Designing a nanobody against the probable GTP-binding protein EngB

The site on EngB from Myxococcota posed a mixed chemical problem. A strand, nearby loops and flanking helices placed backbone hydrogen-bonding groups and charged side chains among hydrophobic ones, so a binder had to cover nonpolar surface while compensating any polar group it took out of water. All structures and binding effects described here were computed, not measured.

Target sequence: MSRAHPRPKTTFVTSAASPKDFPPPSLPELAVVGRSNVGKSSLINALVGQDGLARTSRTPGRTQLINWFHVEAKPPFHLVDLPGYGYAKVPAGMRDSWKPLIESYLSKRTTLAGVLLLIDVRRGAEVEELDFVPWLAERQVPIVVALTKSDKLAKNKRMLEVTRARQALSLTRDPYAVSVQDGETIEPVWRALIKLVQPA

Starting nanobody sequence: QVQLAETGGGLVQPGGARTLSCAASESIFRRFDMGWYRQAPGKPRELVAEITRDGSTNYGDSLKGRFTISRDNAANTVNLQMNNLAPEDTALYYCNAARQLEQITLEYWGQGTQVTVSS

Structure prediction before any mutation:
């Protein structure tokens, strides 16, 4: 009987609302980012196996924080939960404050080992992701792309959306089609992430 | 900003030899696989040689045995030794650096250095 992966113990470390609050760099960091409502919190809980560890927010306009979690994997690392982008119903000024925080973290964080970019499979890559991927690549940040909520599409449509996203983002390997209901889809994402935090 | 700088081009007589050098920043040199490509007028760019960070090498078809690629870790350069040059080796030679960032490949190209083989 196959298992997805061990679900390592994970504990909350801290939150930051501004760059001043970022904790001192220490362990390698894997950041998770995506549009609001992409299913980020559910996927984080599936990766580390503890329900409710990452907070889910569906309330527009709420202040968004960066959250650090210590993951007792081998090797240990910090999982960094970035605020969602692209809220259509938030005031423009509030959305603008999120973008500087995310960019500050991603552009300057010395321990950043890679980014997990989440895209809803039914929405596909949009202008934000089309801009974001080259921006990260220019900074030499490894990128893992996962298409979330893949169970919402029939299998043949999933494969079409995988190809479409790969081409749109100019990826050299297919993005992962994932569903939190299916641990077999989660395991390849976990393997890709743990590879990024291995010692040099 | 210049990421890769080629040197060593010029005019060479048939049968002659030449060494091309590509200088890279330390961060590119340490993290990237490096290589040489060439493009003759009116032809597509083609692989000449590549060398991984670990020293594994790969050569374009029909170039094996005459050309040797190597890394100089002290100088942060990748060198291409070309022997027994012929007029068909006349081309603009480009240095390339490539790094796999999981699902994308980041590439840098030099400006190129001309090698001309004439009688």
């Amino acid at each position: 009987m196959s298992r997805a992966h061990p679900r390592p113990k994970t504990t909350f470390v801290t939150s930051a609302a501004s760059p001043k609050d970022f904790p001192p760099p220490s362990l390698p960091e894997l950041a998770v980012v995506g549009r609001s409502n992409v299913g980020k919190s559910s996927l984080i809980n599936a990766l580390v196996g503890q329900d409710g560890l990452a907070r889910t927010s569906r309330t527009p306009g709420r202040t968004q924080l960066i959250n650090w979690f210590h993951v007792e994997a081998k090797p240990p690392f910090h999982l960094v939960d970035l605020p969602g982008y692209g809220y259509a119903k938030v005031p423009a000024g509030m959305r603008d404050s999120w973008k500087p925080l995310i960019e500050s973290y991603l552009s300057k964080r010395t321990t950043l080992a890679g980014v997990l970019l989440l895209i809803d499979v039914r929405r596909g890559a949009e202008v934000e992701e089309l801009d974001f991927v080259p921006w990260l690549a220019e900074r030499q940040v490894p990128i893992v792309v996962a298409l979330t909520k893949s169970d919402k599409l029939a299998k043949n449509k999933r494969m079409l959306e995988v190809t479409r996203a790969r081409q749109a983002l100019s990826l050299t390997r297919d993005p992962y089609a994932v569903s939190v209901q299916d641990g077999e889809t989660i395991e390849p994402v976990w393997r890709a992430l743990i590879k990024l935090v291995q010692p040099a | 900003q210049v990421q890769l700088a080629e040197t060593g081009g010029g005019l060479v007589q048939p049968g002659g030899a030449r060494t091309l050098s590509c200088a890279a920043s330390e961060s590119i040199f340490r993290r990237f696989d490096m290589g040489w490509y060439r493009q003759a007028p009116g032809k597509p760019r083609e692989l000449v040689a590549e060398i991984t960070r670990d020293g594994s090498t790969n050569y374009g078809d029909s170039l094996k045995g005459r050309f040797t690629i190597s890394r100089d870790n002290a100088a942060n350069t990748v060198n291409l030794q070309m022997n027994n040059l012929a007029p068909e080796d006349t081309a603009l030679y480009y240095c390339n650096a490539a790094r796999q960032l999981e699902q994308i490949t980041l590439e840098y190209w030099g400006q190129g250095t001309q090698v001309t083989v004439s009688s």

Residues are numbered sequentially along each chain, not by an antibody scheme. The starting nanobody engaged mainly through CDR3, where its Leu101 and Gln103 formed backbone hydrogen bonds with the target strand at Ile143. Each round's substitutions were made on the best design so far, called the template, and judged against it.

In round 1, under leucine 101 to phenylalanine and leucine 106 to glutamate, predicted binding was worse. Both binder leucines had rested against target Ala137 and Gln140, with Leu101 also reaching Val141 and Pro142. The variant could not be placed reliably, and either added bulk or added charge may have been responsible.

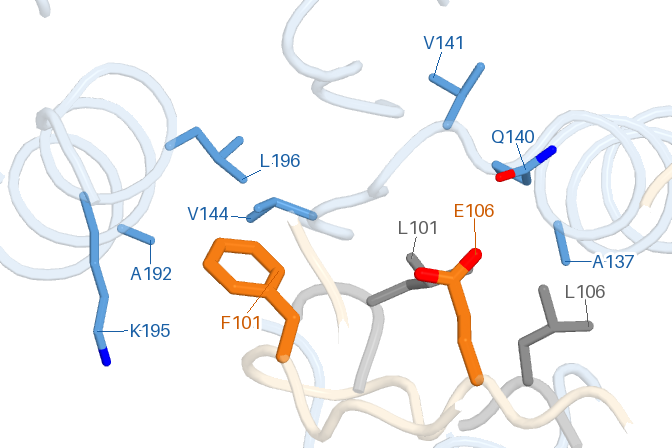
Leucine 101 to phenylalanine and leucine 106 to glutamate near target Ala137 and Gln140, with old side chains gray, new ones orange and target residues blue. Here and below, any dashes link polar atoms that lie close in one sampled model; the text goes by what most predictions agree on, which may be fewer bonds.

In round 2, the glutamine 103 to phenylalanine variant was built from the same template and was predicted to be the weaker binder. The glutamine side chain had hydrogen-bonded to the backbone of target Val145 and Asp174. No dependable structure emerged, but a rigid ring could not make those bonds and perhaps fitted too poorly to compensate.

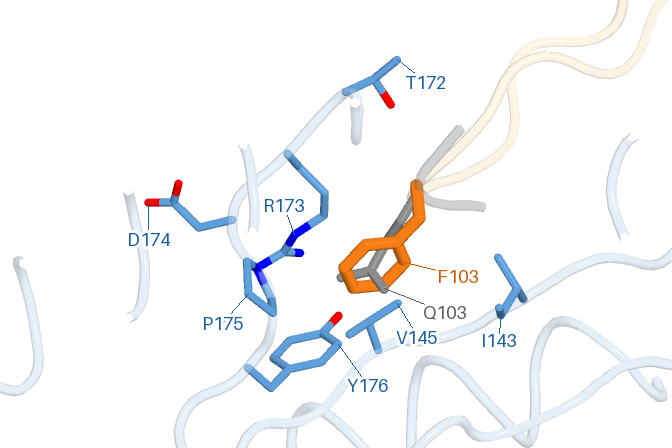
Glutamine 103 to phenylalanine beside target Val145, Thr172 and Asp174.

In round 3, glutamine 103 to methionine greatly increased the binder's computed affinity. Met103 kept the backbone pairing with target Ile143 and Thr172 and traded the amide's hydrogen bonds for packing that extended beyond target Val144 to Val145, Leu171, Arg173, Pro175 and Tyr176. A flexible, nonpolar chain apparently suited this recess well enough to outweigh a further loss, the hydrogen bond from binder Gln100 to target Thr172. This variant became the template.

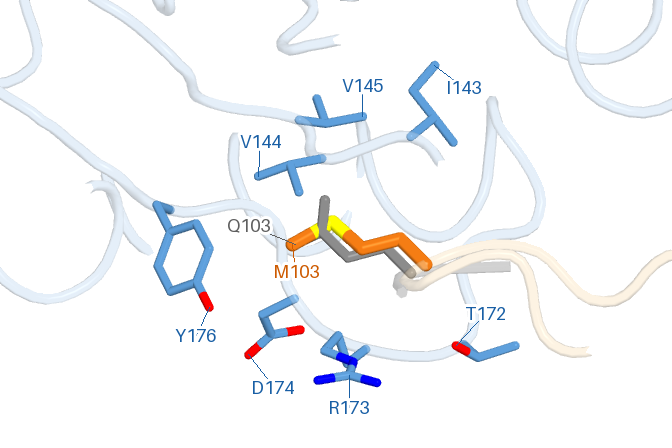
Glutamine 103 to methionine among target Val144, Val145, Arg173 and Tyr176.

Round 4 combined glutamate 102 to methionine with methionine 103 to tyrosine, and the variant was expected to bind far more weakly than the template. Binder Glu102 had formed salt bridges with target Arg173 and Lys195 while lying against Ile143, Val144 and Leu196. Losing that charge or forcing a ring into the methionine's place could each have hurt; the variant's position was too uncertain to say.

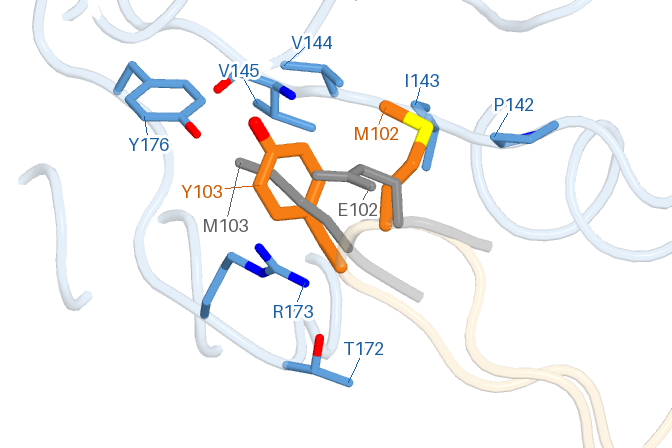
Glutamate 102 to methionine and methionine 103 to tyrosine, overlaid on the template's pose near target Val144, Arg173 and Tyr176.

When methionine 103 to alanine was engineered in round 5, the target found a looser partner in the model. Ala103 retained the backbone bonds to target Ile143 and Thr172 and added one to Arg173, but packed only against Ile143. Binder Leu101, Ile104 and Leu106 also lost some packing. Backbone pairing seemingly could not replace a filled recess, and Met103 stayed.

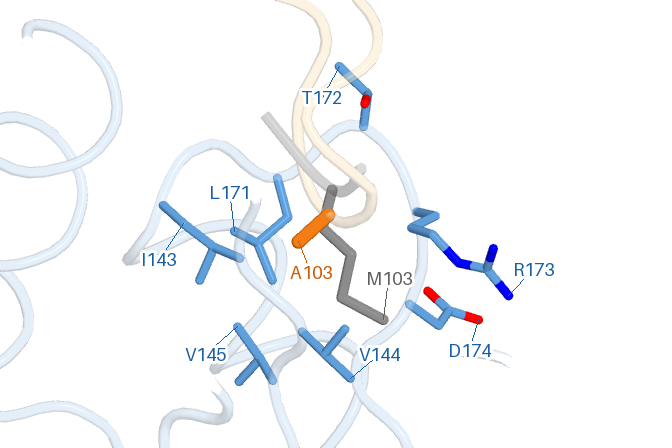
Methionine 103 to alanine beside target Ile143, Leu171, Thr172 and Arg173.

Per the model, phenylalanine 32 to tyrosine in round 6 lowered affinity. This CDR1 residue switched from packing against target Gln140 to hydrogen-bonding with it, and binder Leu106 lost touch with target Ala137. The new bond, competing with water, may have been worth less than the packing it replaced.

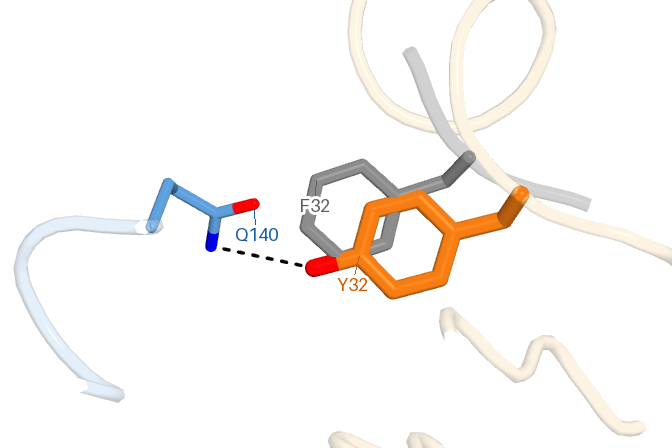
Phenylalanine 32 to tyrosine next to target Gln140.

In round 7, under isoleucine 104 to glycine, predicted binding was far worse. Binder Ile104 had covered a hydrophobic patch formed by target Val133, Ala137, Ile143 and Leu171. The variant had no well-defined placement, plausibly because glycine both uncovered that patch and made CDR3 more flexible.

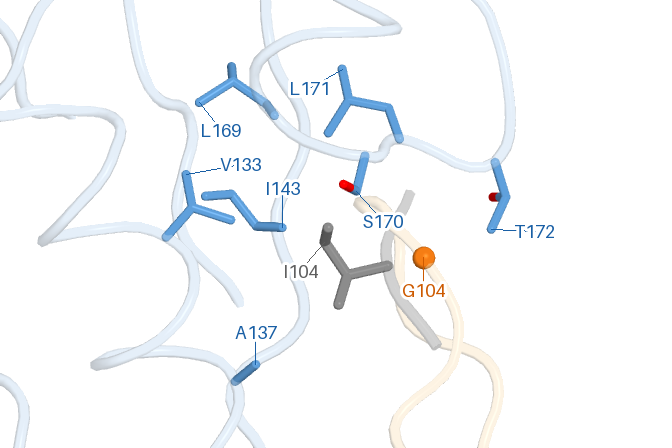
Isoleucine 104 to glycine, overlaid on the template's pose near target Val133, Ala137, Ile143 and Leu171.

The glutamate 102 to leucine variant of round 8 was computed to be much the weaker binder. Leucine could not preserve the salt bridges to target Arg173 and Lys195, and no trustworthy complex showed what it offered instead. In this template, its hydrophobicity apparently did not repay the loss of the charge.

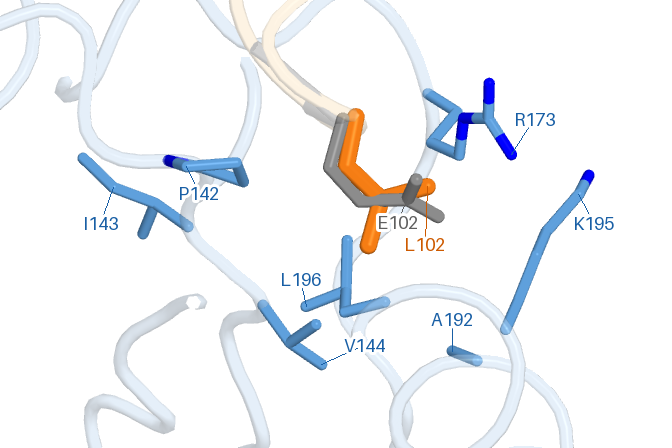
Glutamate 102 to leucine among target Val144, Arg173, Lys195 and Leu196.

In round 9, arginine 99 to leucine increased the binder's predicted affinity. Near the start of CDR3, Arg99 had hydrogen-bonded to target Gln140. Leu99 packed against that residue instead, while binder Arg31 in CDR1 took up a hydrogen bond to it. The gain may have come from adding nonpolar contact while the glutamine still had a polar partner. Leu99 joined Met103 in the template.

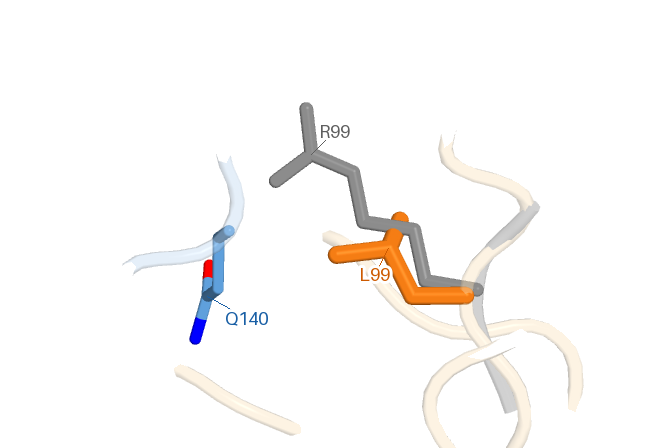
Arginine 99 to leucine next to target Gln140.

Round 10 paired glutamate 102 to phenylalanine with isoleucine 104 to asparagine, for an expected binding far weaker than the template's. The pair removed the salt bridges and put a polar amide where isoleucine had met target Val133, Ile143 and Leu171. The binding geometry was unresolved, and this round alone could not divide the blame.

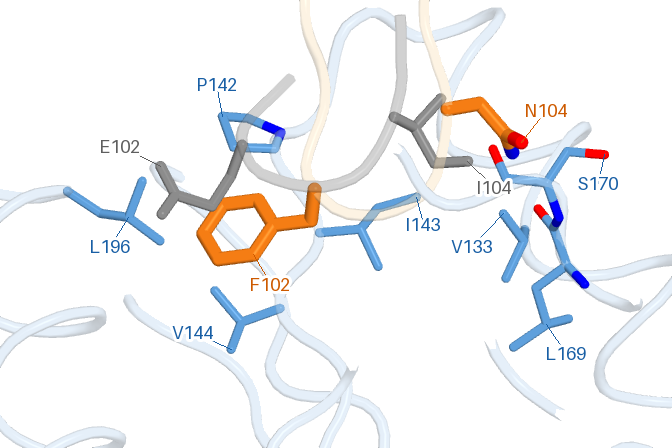
Glutamate 102 to phenylalanine and isoleucine 104 to asparagine, overlaid on the template's pose near target Val133, Ile143 and Leu196.

With leucine 101 to isoleucine and threonine 105 to lysine in round 11, the nanobody was modelled as a much looser partner. Ile101 kept only the contact with target Gln140, and both it and binder Met103 lost their backbone bonds to target Ile143. Binder Glu102 lost its salt bridge to target Lys195, and new contacts from binder Gln100 to target Thr172 and binder Glu102 to target Pro142 did not compensate. Binder position 105 only grazed target Thr172 before and after, so the likelier cause, though not isolated, was isoleucine's branching close to the backbone.

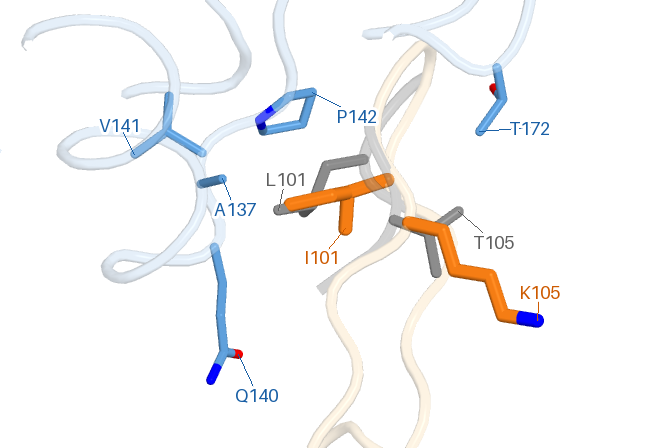
Leucine 101 to isoleucine and threonine 105 to lysine near target Ala137, Gln140, Pro142 and Thr172.

According to the model, methionine 103 to arginine with leucine 106 to tryptophan in round 12 sharply lowered affinity. Binder Met103 had occupied the largely nonpolar recess, and Leu106 had lain against target Ala137 and Glu138. With no reliable complex to inspect, a positive charge near target Arg173 and a bulky ring against the helix were both plausible causes.

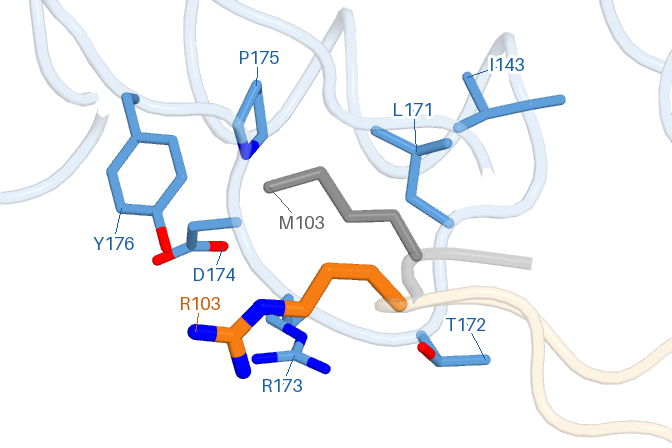
Methionine 103 to arginine, overlaid on the template's pose near target Leu171, Arg173 and Tyr176.

In round 13, under glutamate 102 to phenylalanine and isoleucine 104 to valine, predicted binding was better. Phe102 gave up the salt bridges and spread across target Val144, Arg173, Tyr176, Ala192 and Leu196. The smaller Val104 kept contact with target Ile143 but no longer reached Val133 or Leu171. Broad aromatic packing may have paid for these losses, although neither substitution was tried alone. The variant differed from that of round 10 only at position 104, so alongside Phe102 the predictions clearly preferred valine to asparagine. Both substitutions entered the template.

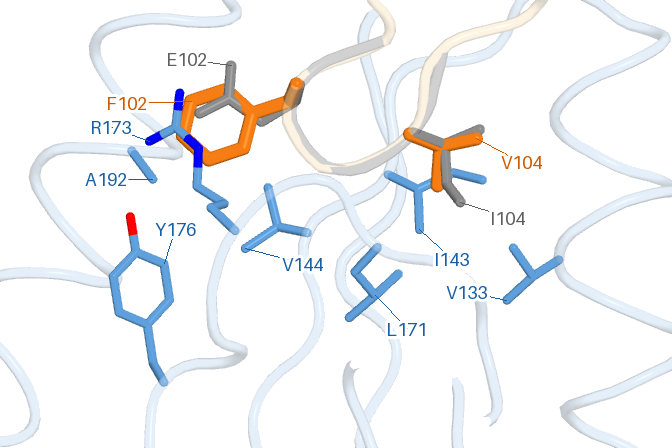
Glutamate 102 to phenylalanine and isoleucine 104 to valine among target Ile143, Val144, Tyr176 and Ala192.

Round 14 built asparagine 58 to lysine and methionine 103 to phenylalanine into that template, giving a much weaker predicted binder. Asn58, in CDR2, had made no lasting contact with the target, whereas Met103 was central to the interface. The variant's placement was uncertain, but round 2 pointed to the ring as the likelier problem.

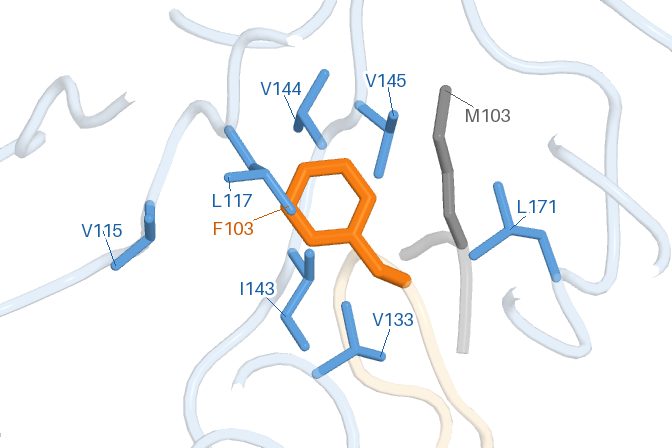
Methionine 103 to phenylalanine, overlaid on the template's pose near target Ile143, Val145 and Leu171.

The round 15 variant, leucine 99 to tyrosine with methionine 103 to aspartate, was expected to bind far more weakly than the template. It replaced the side chains that had packed against target Gln140 and filled the recess, and it yielded no convincing complex. Burying a short carboxylate near target Val145 and Leu171 would probably be costly, though the tyrosine may also have contributed.

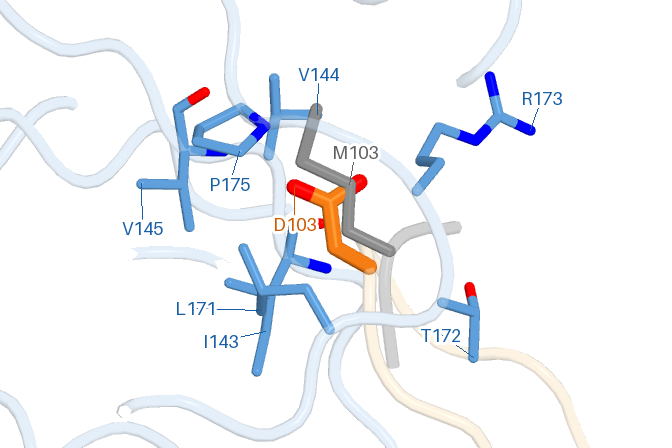
Methionine 103 to aspartate, overlaid on the template's pose near target Val145, Leu171 and Pro175.

When phenylalanine 102 to leucine was introduced in round 16, the nanobody became a looser partner in the prediction. Leu102 still touched target Val144 and Leu196 and made backbone hydrogen bonds to Thr172 and Arg173, but lost the ring's packing against Arg173, Tyr176 and Ala192. Leucine seemed too small to span this surface.

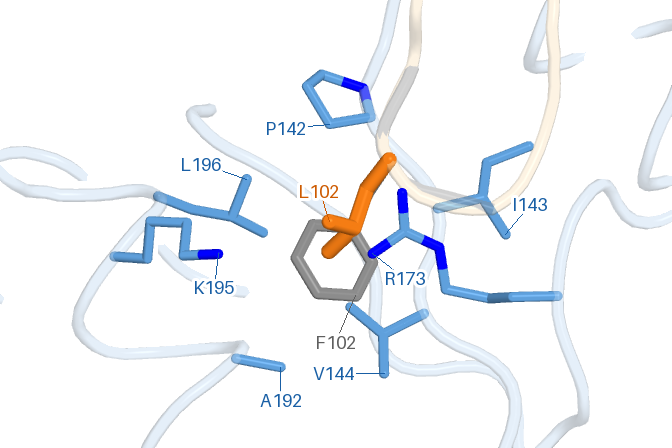
Phenylalanine 102 to leucine among target Val144, Arg173, Ala192 and Leu196.

Per the model, leucine 99 to isoleucine with phenylalanine 102 to serine in round 17 greatly lowered affinity. Small, polar serine presumably could not cover the surface between target Val144, Tyr176 and Leu196, while isoleucine may have altered the packing at target Gln140. The new contacts could not be established, and the template was retained.

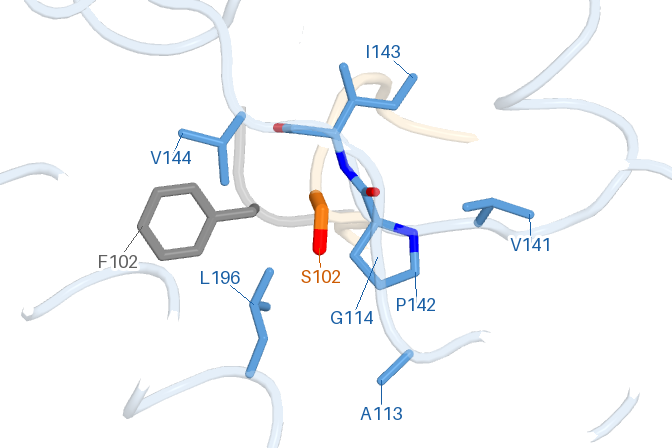
Phenylalanine 102 to serine, overlaid on the template's pose near target Pro142, Val144 and Leu196.

The best design overall carried arginine 99 to leucine, glutamate 102 to phenylalanine, glutamine 103 to methionine and isoleucine 104 to valine. It was predicted to bind far better than the starting nanobody, with moderate confidence in its modelled interface.

Final nanobody sequence: QVQLAETGGGLVQPGGARTLSCAASESIFRRFDMGWYRQAPGKPRELVAEITRDGSTNYGDSLKGRFTISRDNAANTVNLQMNNLAPEDTALYYCNAALQLFMVTLEYWGQGTQVTVSS

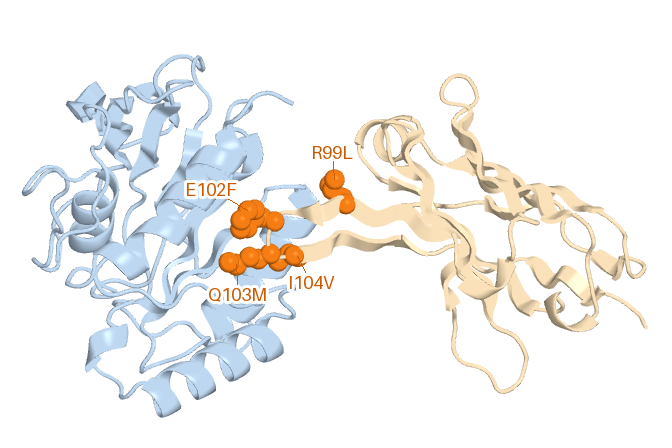
The whole final complex, with the target pale blue, the binder pale orange and side chains that differ from the start as orange spheres.

For this target, the predictions favored a CDR3 that paired its backbone with target Ile143 and Thr172 and surrounded those bonds with well-fitted nonpolar side chains, chiefly at binder positions 101 to 104. Position 103 did best with long, flexible methionine; glutamine and alanine were poorer, and every variant with a ring or charge there lost ground, though most carried a second substitution. Position 102 did best with phenylalanine, accompanied by Val104, while leucine fell short of both that ring and the salt-bridging glutamate. Position 104 called for a hydrophobic side chain such as valine or isoleucine, and position 101 was best left as leucine, although its replacements were tested only in pairs.

At the rim, the favored design gathered binder Arg31, Phe32 and Leu99 around target Gln140, laid binder Leu106 against target Ala137 and Glu138, and hydrogen-bonded binder Tyr108 to that glutamate. The predictions argued against glycine or asparagine at binder position 104, tyrosine at 32, and substitutions that disturbed the backbone pairing or gave up broad packing for an extra hydrogen bond.